# Mutating a minibinder against a Hydrogenimonas thioredoxin family protein

The target is a thioredoxin family protein from Hydrogenimonas, or possibly one domain of it: MKKIALLMMAAAFTLLAADFEWAKSYDSARKEAAQENKLVFVMFSQENCRMCNYMKDNVFEDETLANFITLHFVPVDIDINEETVPEGFKVLGTPTFYIVKPNGEHVGRAIVGGAKAPAFLKKLEEYVRTRNGHP

The starting design is an 81-residue minibinder: QDLDNLTDKQKEEFKEALKKVIKKLKKEGYDPEEDVDKTAEELRKELPKELQGANPNFYKAFVVQQLDDPDGELFGFQPVQ

The two are predicted to dock like this:
Amino acid sequence: MKKIALLMMAAAFTLLAADFEWAKSYDSARKEAAQENKLVFVMFSQENCRMCNYMKDNVFEDETLANFITLHFVPVDIDINEETVPEGFKVLGTPTFYIVKPNGEHVGRAIVGGAKAPAFLKKLEEYVRTRNGHP
Amino acid sequence: QDLDNLTDKQKEEFKEALKKVIKKLKKEGYDPEEDVDKTAEELRKELPKELQGANPNFYKAFVVQQLDDPDGELFGFQPVQ
């Protein structure tokens, strides 16, 4: 009973822990991604950005997308008014998303703007498939 | 000015203008994907005058978005000031 409950909690926690938790910083996200053999999912945002809030409050609440992101990426959210944009990124509008390897190498191009969850998942699936080759 | 504040007709005007600009620049030997700033300035000039007054970063962001979105699935952004 207790051993089964502990195993069920661990499995359930893994499934329930598909919630998004943003890394504390770009550098910590890269370190975590290296340790876990994941990519870094970088979101550039602003406080007064309607589409940024839509992505965070609605699109990233989609269970399938959130699980995929947690499985393959370490997500980090950089508010361009609160933090310096790290070297190597160009942010012309928000939201802007970048996929990077732990060493900082970019995978594919910047994704500018929001999307509904199914379309955004499809884009991220393409980036995961191409991470070992050219974007 | 946010992309979300444009009407559907205005968005189509932006997309059509960009299509013309890409064709023109490629014919002239430029790569629109390698020179976003030039592509964005040509886009601005191709638009109706009423649409030419936005933040310069709006046109640049729109170019980057559309070049990466052949299926038209991306929408909505706010240009950086």

The site combines the target's loops around Q46–C49, K90–P95 and R109–K116 with helical residues such as R50, M51 and K123. The binder's third helix lies against target L92 and V112, and the following loop forms backbone hydrogen bonds with target G114, T94 and L92.

All structures and binding effects here come from computation, not experiment. Each mutant is compared with its parent, the best design so far. Mutations always refer to the binder.

## L67R + F75L + Q78D

L67, in helix 3, has no consistent target contact. In the loop, F75 touches target M51, Y54 and G114–K116, while Q78 rests against target C49 and pairs with the T94 backbone.

Computed binding goes up, and this mutant becomes the parent. R67 lies against target R109 despite their shared charge. L75 gives up target Y54 and K116 but keeps the G114 backbone bond. D78 adds hydrogen bonds to target Q46 and the R50 backbone, which may steady the loop, though this comparison cannot divide the credit.

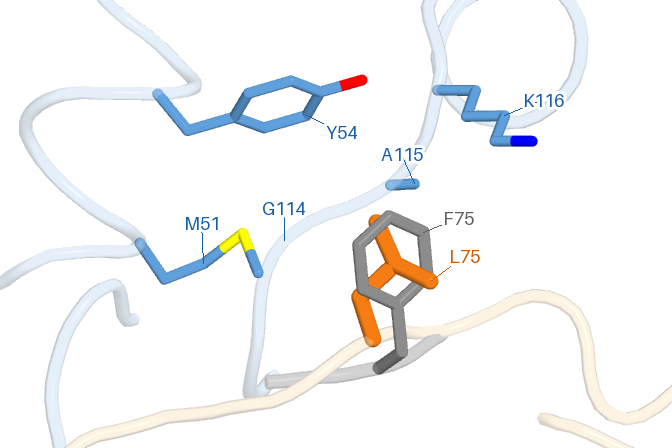
F75L beside target M51, Y54 and G114–K116, with the old side chain gray, the new one orange and target residues blue. Throughout, dashed lines are the polar contacts of just the one model drawn; the text follows the consensus of the predictions, so the two can differ.

## K60H

K60, in helix 3, leans on target L92. Histidine here is predicted to destabilize the complex greatly.

H60 still touches that leucine, but binder A61 no longer does, and binder Q65 loses its hydrogen bond to the target's V112 backbone. A rigid ring may seat the helix less well than lysine's flexible chain.

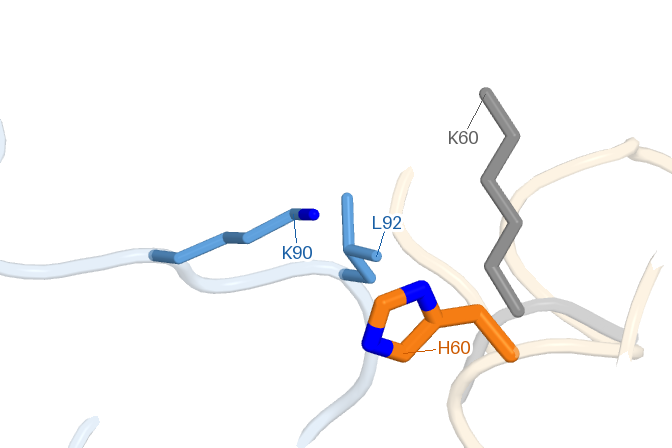
K60H with target K90 and L92.

## L74E

The loop residue L74 nestles against target I111 and K123. The mutant underperforms by a wide margin in silico.

E74 leaves both partners and only grazes target G114. A carboxylate probably cannot replace leucine against isoleucine's nonpolar surface, even with a lysine nearby.

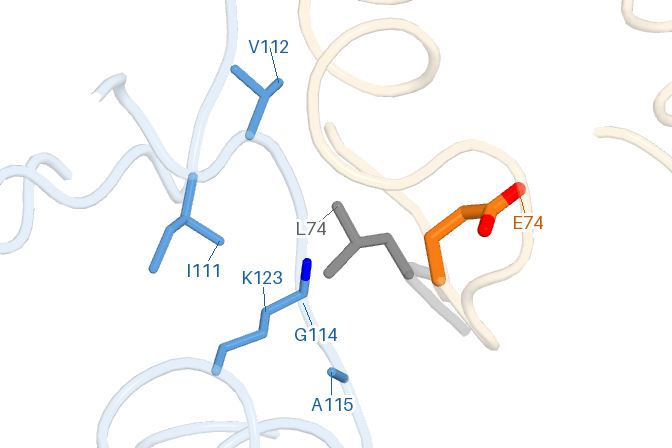
L74E with target I111, V112, G114, A115 and K123.

## N5Y + L75T + F77H

All three positions lie in loops. N5 hydrogen-bonds to target R50, L75 covers target M51, G114 and A115, and F77 sits against target V112. Computed binding goes down sharply.

Y5 reaches target R50 and M51, but T75 retains only M51 and H77 leaves V112. Binder residues 75 and 76 both lose their backbone bonds to target G114, suggesting that the more polar loop has come unseated.

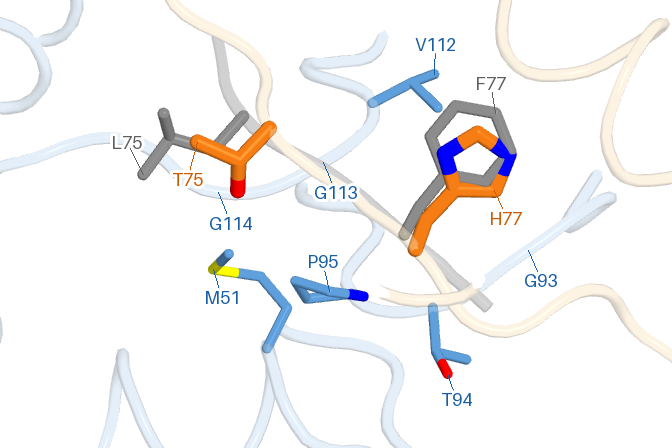
L75T and F77H with target M51, G93–P95 and V112–G114.

## A61L

A61 faces target L92 from helix 3. Enlarging it is computed to be highly unfavorable.

L61 reaches further, to target G93 and V112, yet binder Q65 stops packing against V112, and binder D78 and P79 lose their hydrogen bonds to target Q46. The extra bulk seems to displace neighboring parts of the interface.

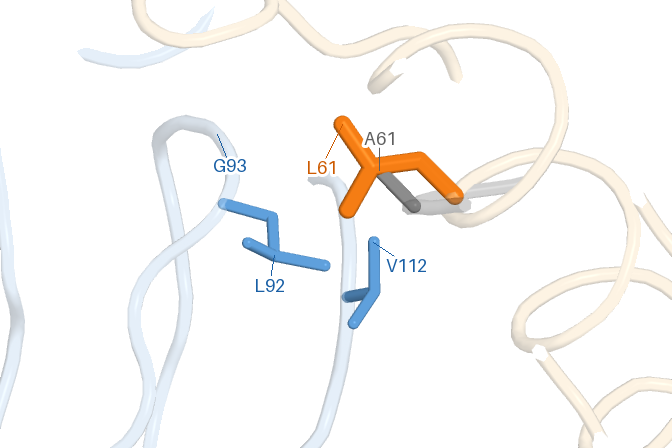
A61L with target L92, G93 and V112.

## R67K

R67 lies alongside target R109, and lysine preserves its positive charge. This mutant falls far short of the parent in silico.

K67 still contacts R109 and adds a hydrogen bond through its own backbone. Binder D68 switches its salt bridge from target R109 to K123, and binder E73 leaves target A119. Arginine's flat guanidinium group can stack with another arginine, which may matter, but the contacts do not clearly explain so large a loss.

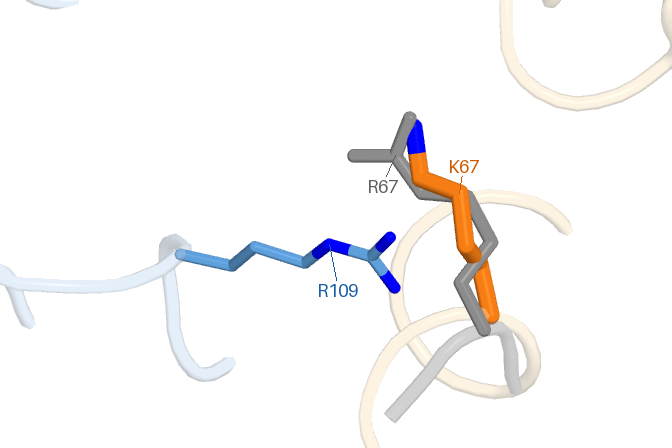
R67K with target R109.

## V64L + E73M + F77R

V64 in helix 3 and F77 in the loop both press on target V112, while E73 touches target A119. The combination is predicted to be severely destabilizing.

No reliable bound arrangement emerges, so new contacts cannot be assigned. Adding bulk and charge around one nonpolar valine is a plausible cause, though no mutation can be singled out.

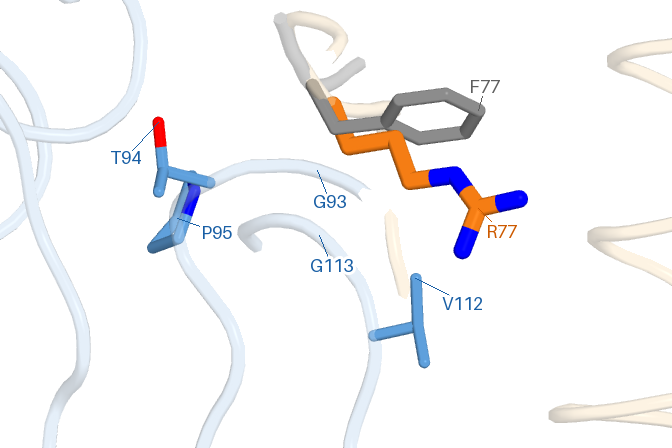
F77R with target G93–P95, V112 and G113.

## E33D + V64I + L74F

The loop residue E33 forms a salt bridge with target R109. V64 meets target V112, and L74 meets target I111 and K123. Computed binding goes down.

The shorter D33 has no lasting contact, I64 merely brushes target L92 and V112, and F74 skims target V112–G114 instead of resting on I111. Each mutation preserves charge or hydrophobicity, so length and shape probably matter too.

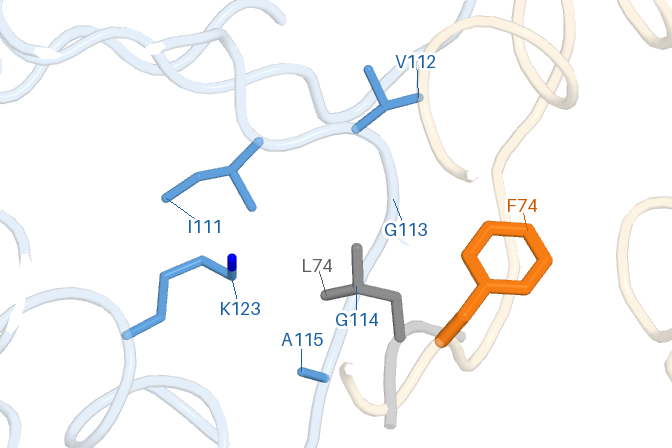
L74F with target I111–A115 and K123.

## D68A + L75P + D78Q

D68, in helix 3, forms a salt bridge with target R109 and hydrogen-bonds through its backbone to target K123. L75 pairs with the target's G114 backbone, and D78 bonds to target Q46, R50 and T94.

Together, these mutations are computed to be very unfavorable, and the binder's placement becomes uncertain. Proline lacks a backbone NH and restricts the chain, so it could disrupt the G114 pairing, although the other mutations may contribute.

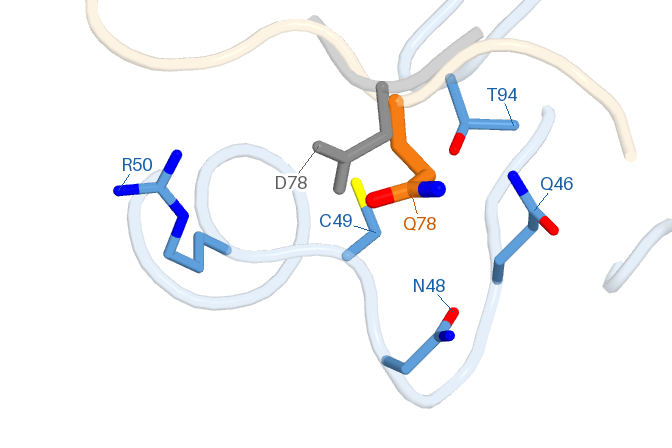
D78Q with target Q46, N48–R50 and T94.

## R67L + L75E + D78N

R67 contacts target R109, L75 covers target M51, and D78 hydrogen-bonds to target Q46, R50 and T94. This mutant underperforms in silico.

L67 hardly reaches R109, and E75 keeps the target G114 backbone bond but leaves M51. N78 holds T94 while losing Q46 and R50. A neutral amide may suit the R50 backbone less well than a carboxylate, but its effect is not isolated.

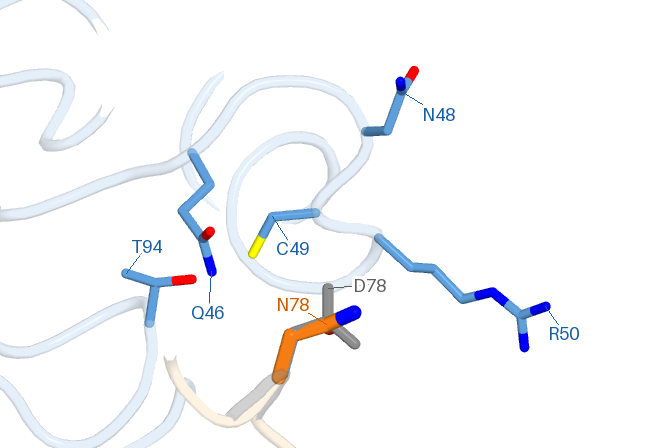
D78N with target Q46, N48–R50 and T94.

## N57I + D78E + P79L

N57, in helix 3, only grazes target L92. D78 and P79 both hydrogen-bond through their backbones to target Q46. Computed binding drops steeply.

I57 finds no stable partner. E78 retains the bonds to target R50 and T94, but neither it nor L79 holds Q46, and binder K60 and A61 leave target L92. Lengthening the acid and removing proline's constraint may shift both loop and helix.

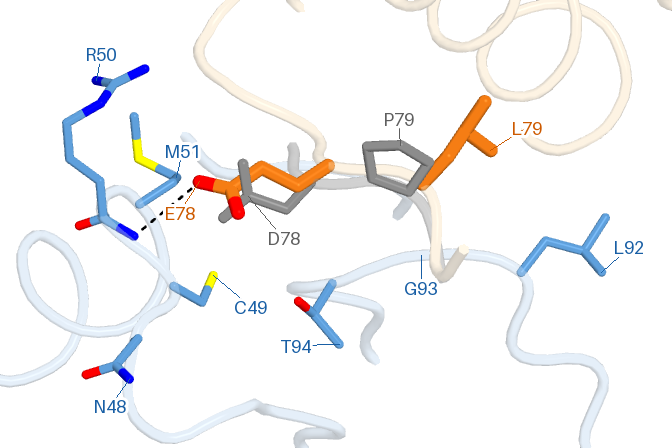
D78E and P79L with target N48–M51 and L92–T94.

## A61I

A61 sets its methyl group against target L92. Isoleucine is predicted to destabilize the complex substantially.

I61 adds contact with target V112, but binder Q65 loses its packing there and binder L74 leaves target I111. As with leucine, the likely problem is too little room between helix and target.

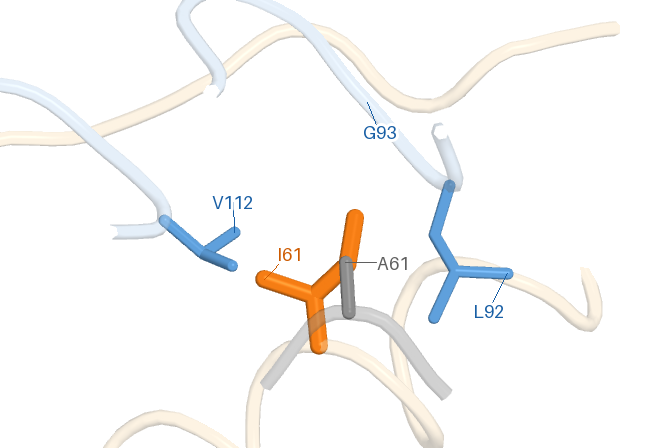
A61I with target L92, G93 and V112.

## L75F

L75 touches target M51, G114 and A115, and this mutation restores the starting residue. The reversion is computed to be unfavorable.

F75 regains target Y54 and K116 with no evident loss elsewhere, so the contacts do not explain the result. The comparison does isolate a predicted preference for leucine in this parent, even though phenylalanine touches more of the target.

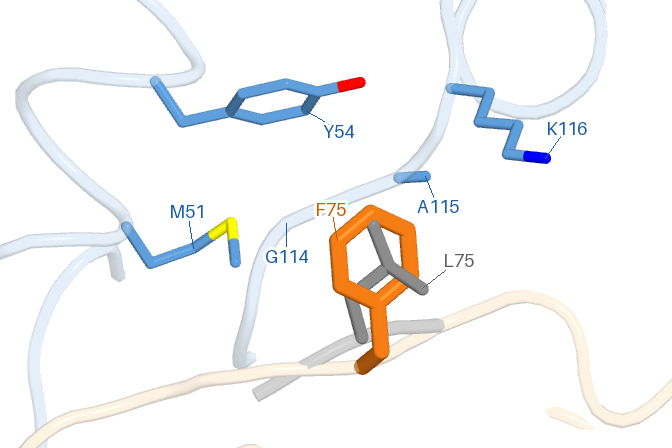
L75F with target M51, Y54 and G114–K116.

## A61D + D68P + L75S

A61 rests on target L92, D68 engages target R109 and K123, and L75 covers target M51. The mutant does far worse than its parent in silico.

The prediction settles on no dependable complex. Each mutation offers a possible reason: a charge against leucine, a proline in a helix, and a small polar residue replacing a hydrophobic contact.

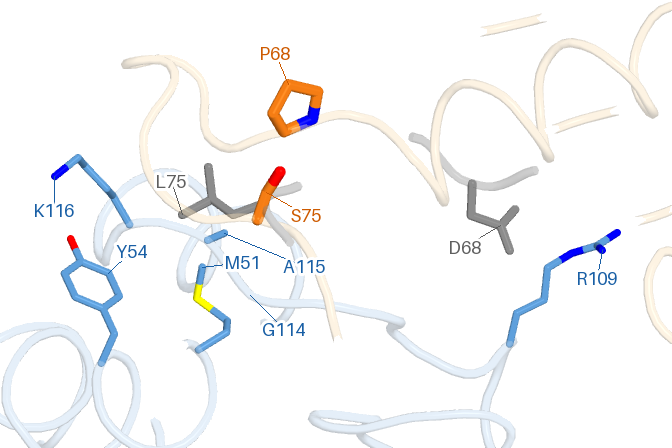
L75S and D68P with target M51, Y54, R109 and G114–K116.

## K60Y + A61S + R67K

Along helix 3, K60 and A61 share target L92, and R67 meets target R109. Computed binding goes down a long way.

Y60 touches target K90 and L92, S61 hydrogen-bonds to the target's L92 and G93 backbone, and K67 stays near R109 without packing against it. R67K alone was already very unfavorable in silico, so the other two mutations cannot be judged separately.

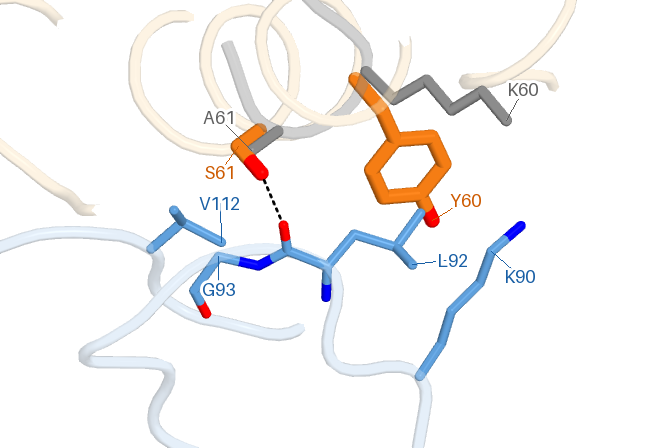
A61S and K60Y with target K90, L92, G93 and V112.

## D68V

D68 pairs its charge with target R109 and offers a backbone hydrogen bond to target K123. Valine is predicted to stabilize the complex, and the mutation is kept.

V68 preserves the backbone bond and nestles against R109, while binder L74 loses contact with K123. Nonpolar packing may be worth more here than a salt bridge, whose charges must shed water, particularly as binder E33 also pairs with R109.

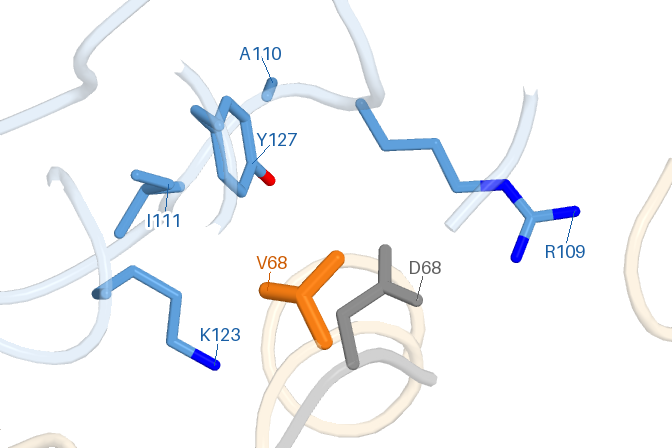
D68V with target R109–I111, K123 and Y127.

## The resulting design

The best design carries L67R + D68V + F75L + Q78D: QDLDNLTDKQKEEFKEALKKVIKKLKKEGYDPEEDVDKTAEELRKELPKELQGANPNFYKAFVVQQRVDPDGELLGFDPVQ

It far outperforms the starting design in silico, and its interface is predicted with confidence.

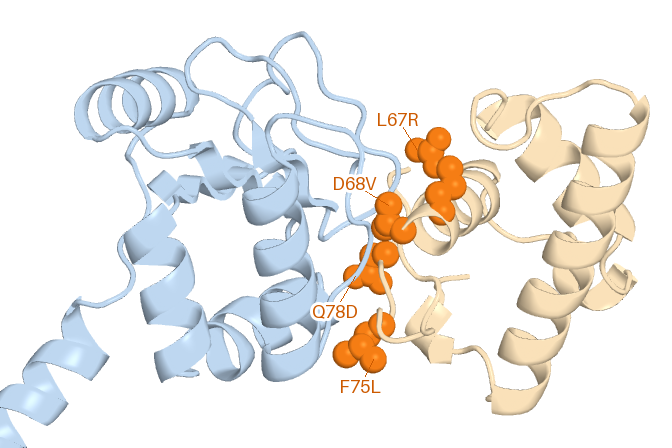
The final complex, with the target pale blue, the binder pale orange and side chains that differ from the start as orange spheres.

## What this target wants from a binder

The predictions favor a loop that pairs backbone to backbone with the target: binder L75 and G76 with G114, D78 with T94, and V80 with L92. Nonpolar side chains accompany these bonds, with binder L74 on target I111, L75 on target M51 and F77 on target V112. Leucine is preferred to phenylalanine at 75 and to glutamate at 74. Aspartate at 78 reaches the target's R50 backbone, although it was only tested alongside other mutations.

In helix 3, the predictions favor lysine over histidine at 60 and a small alanine at 61, both against target L92, with binder V64 and Q65 meeting target V112. Near target R109, they prefer arginine to lysine at 67 and valine to aspartate at 68, with binder E33 supplying the salt bridge.

They argue against bulk at 61 and, less conclusively, against polar replacements at 75 and 77 or proline at 68 and 75. Added contacts alone are a poor guide, since larger residues at 61 and 75 touch more of this target yet lower computed binding.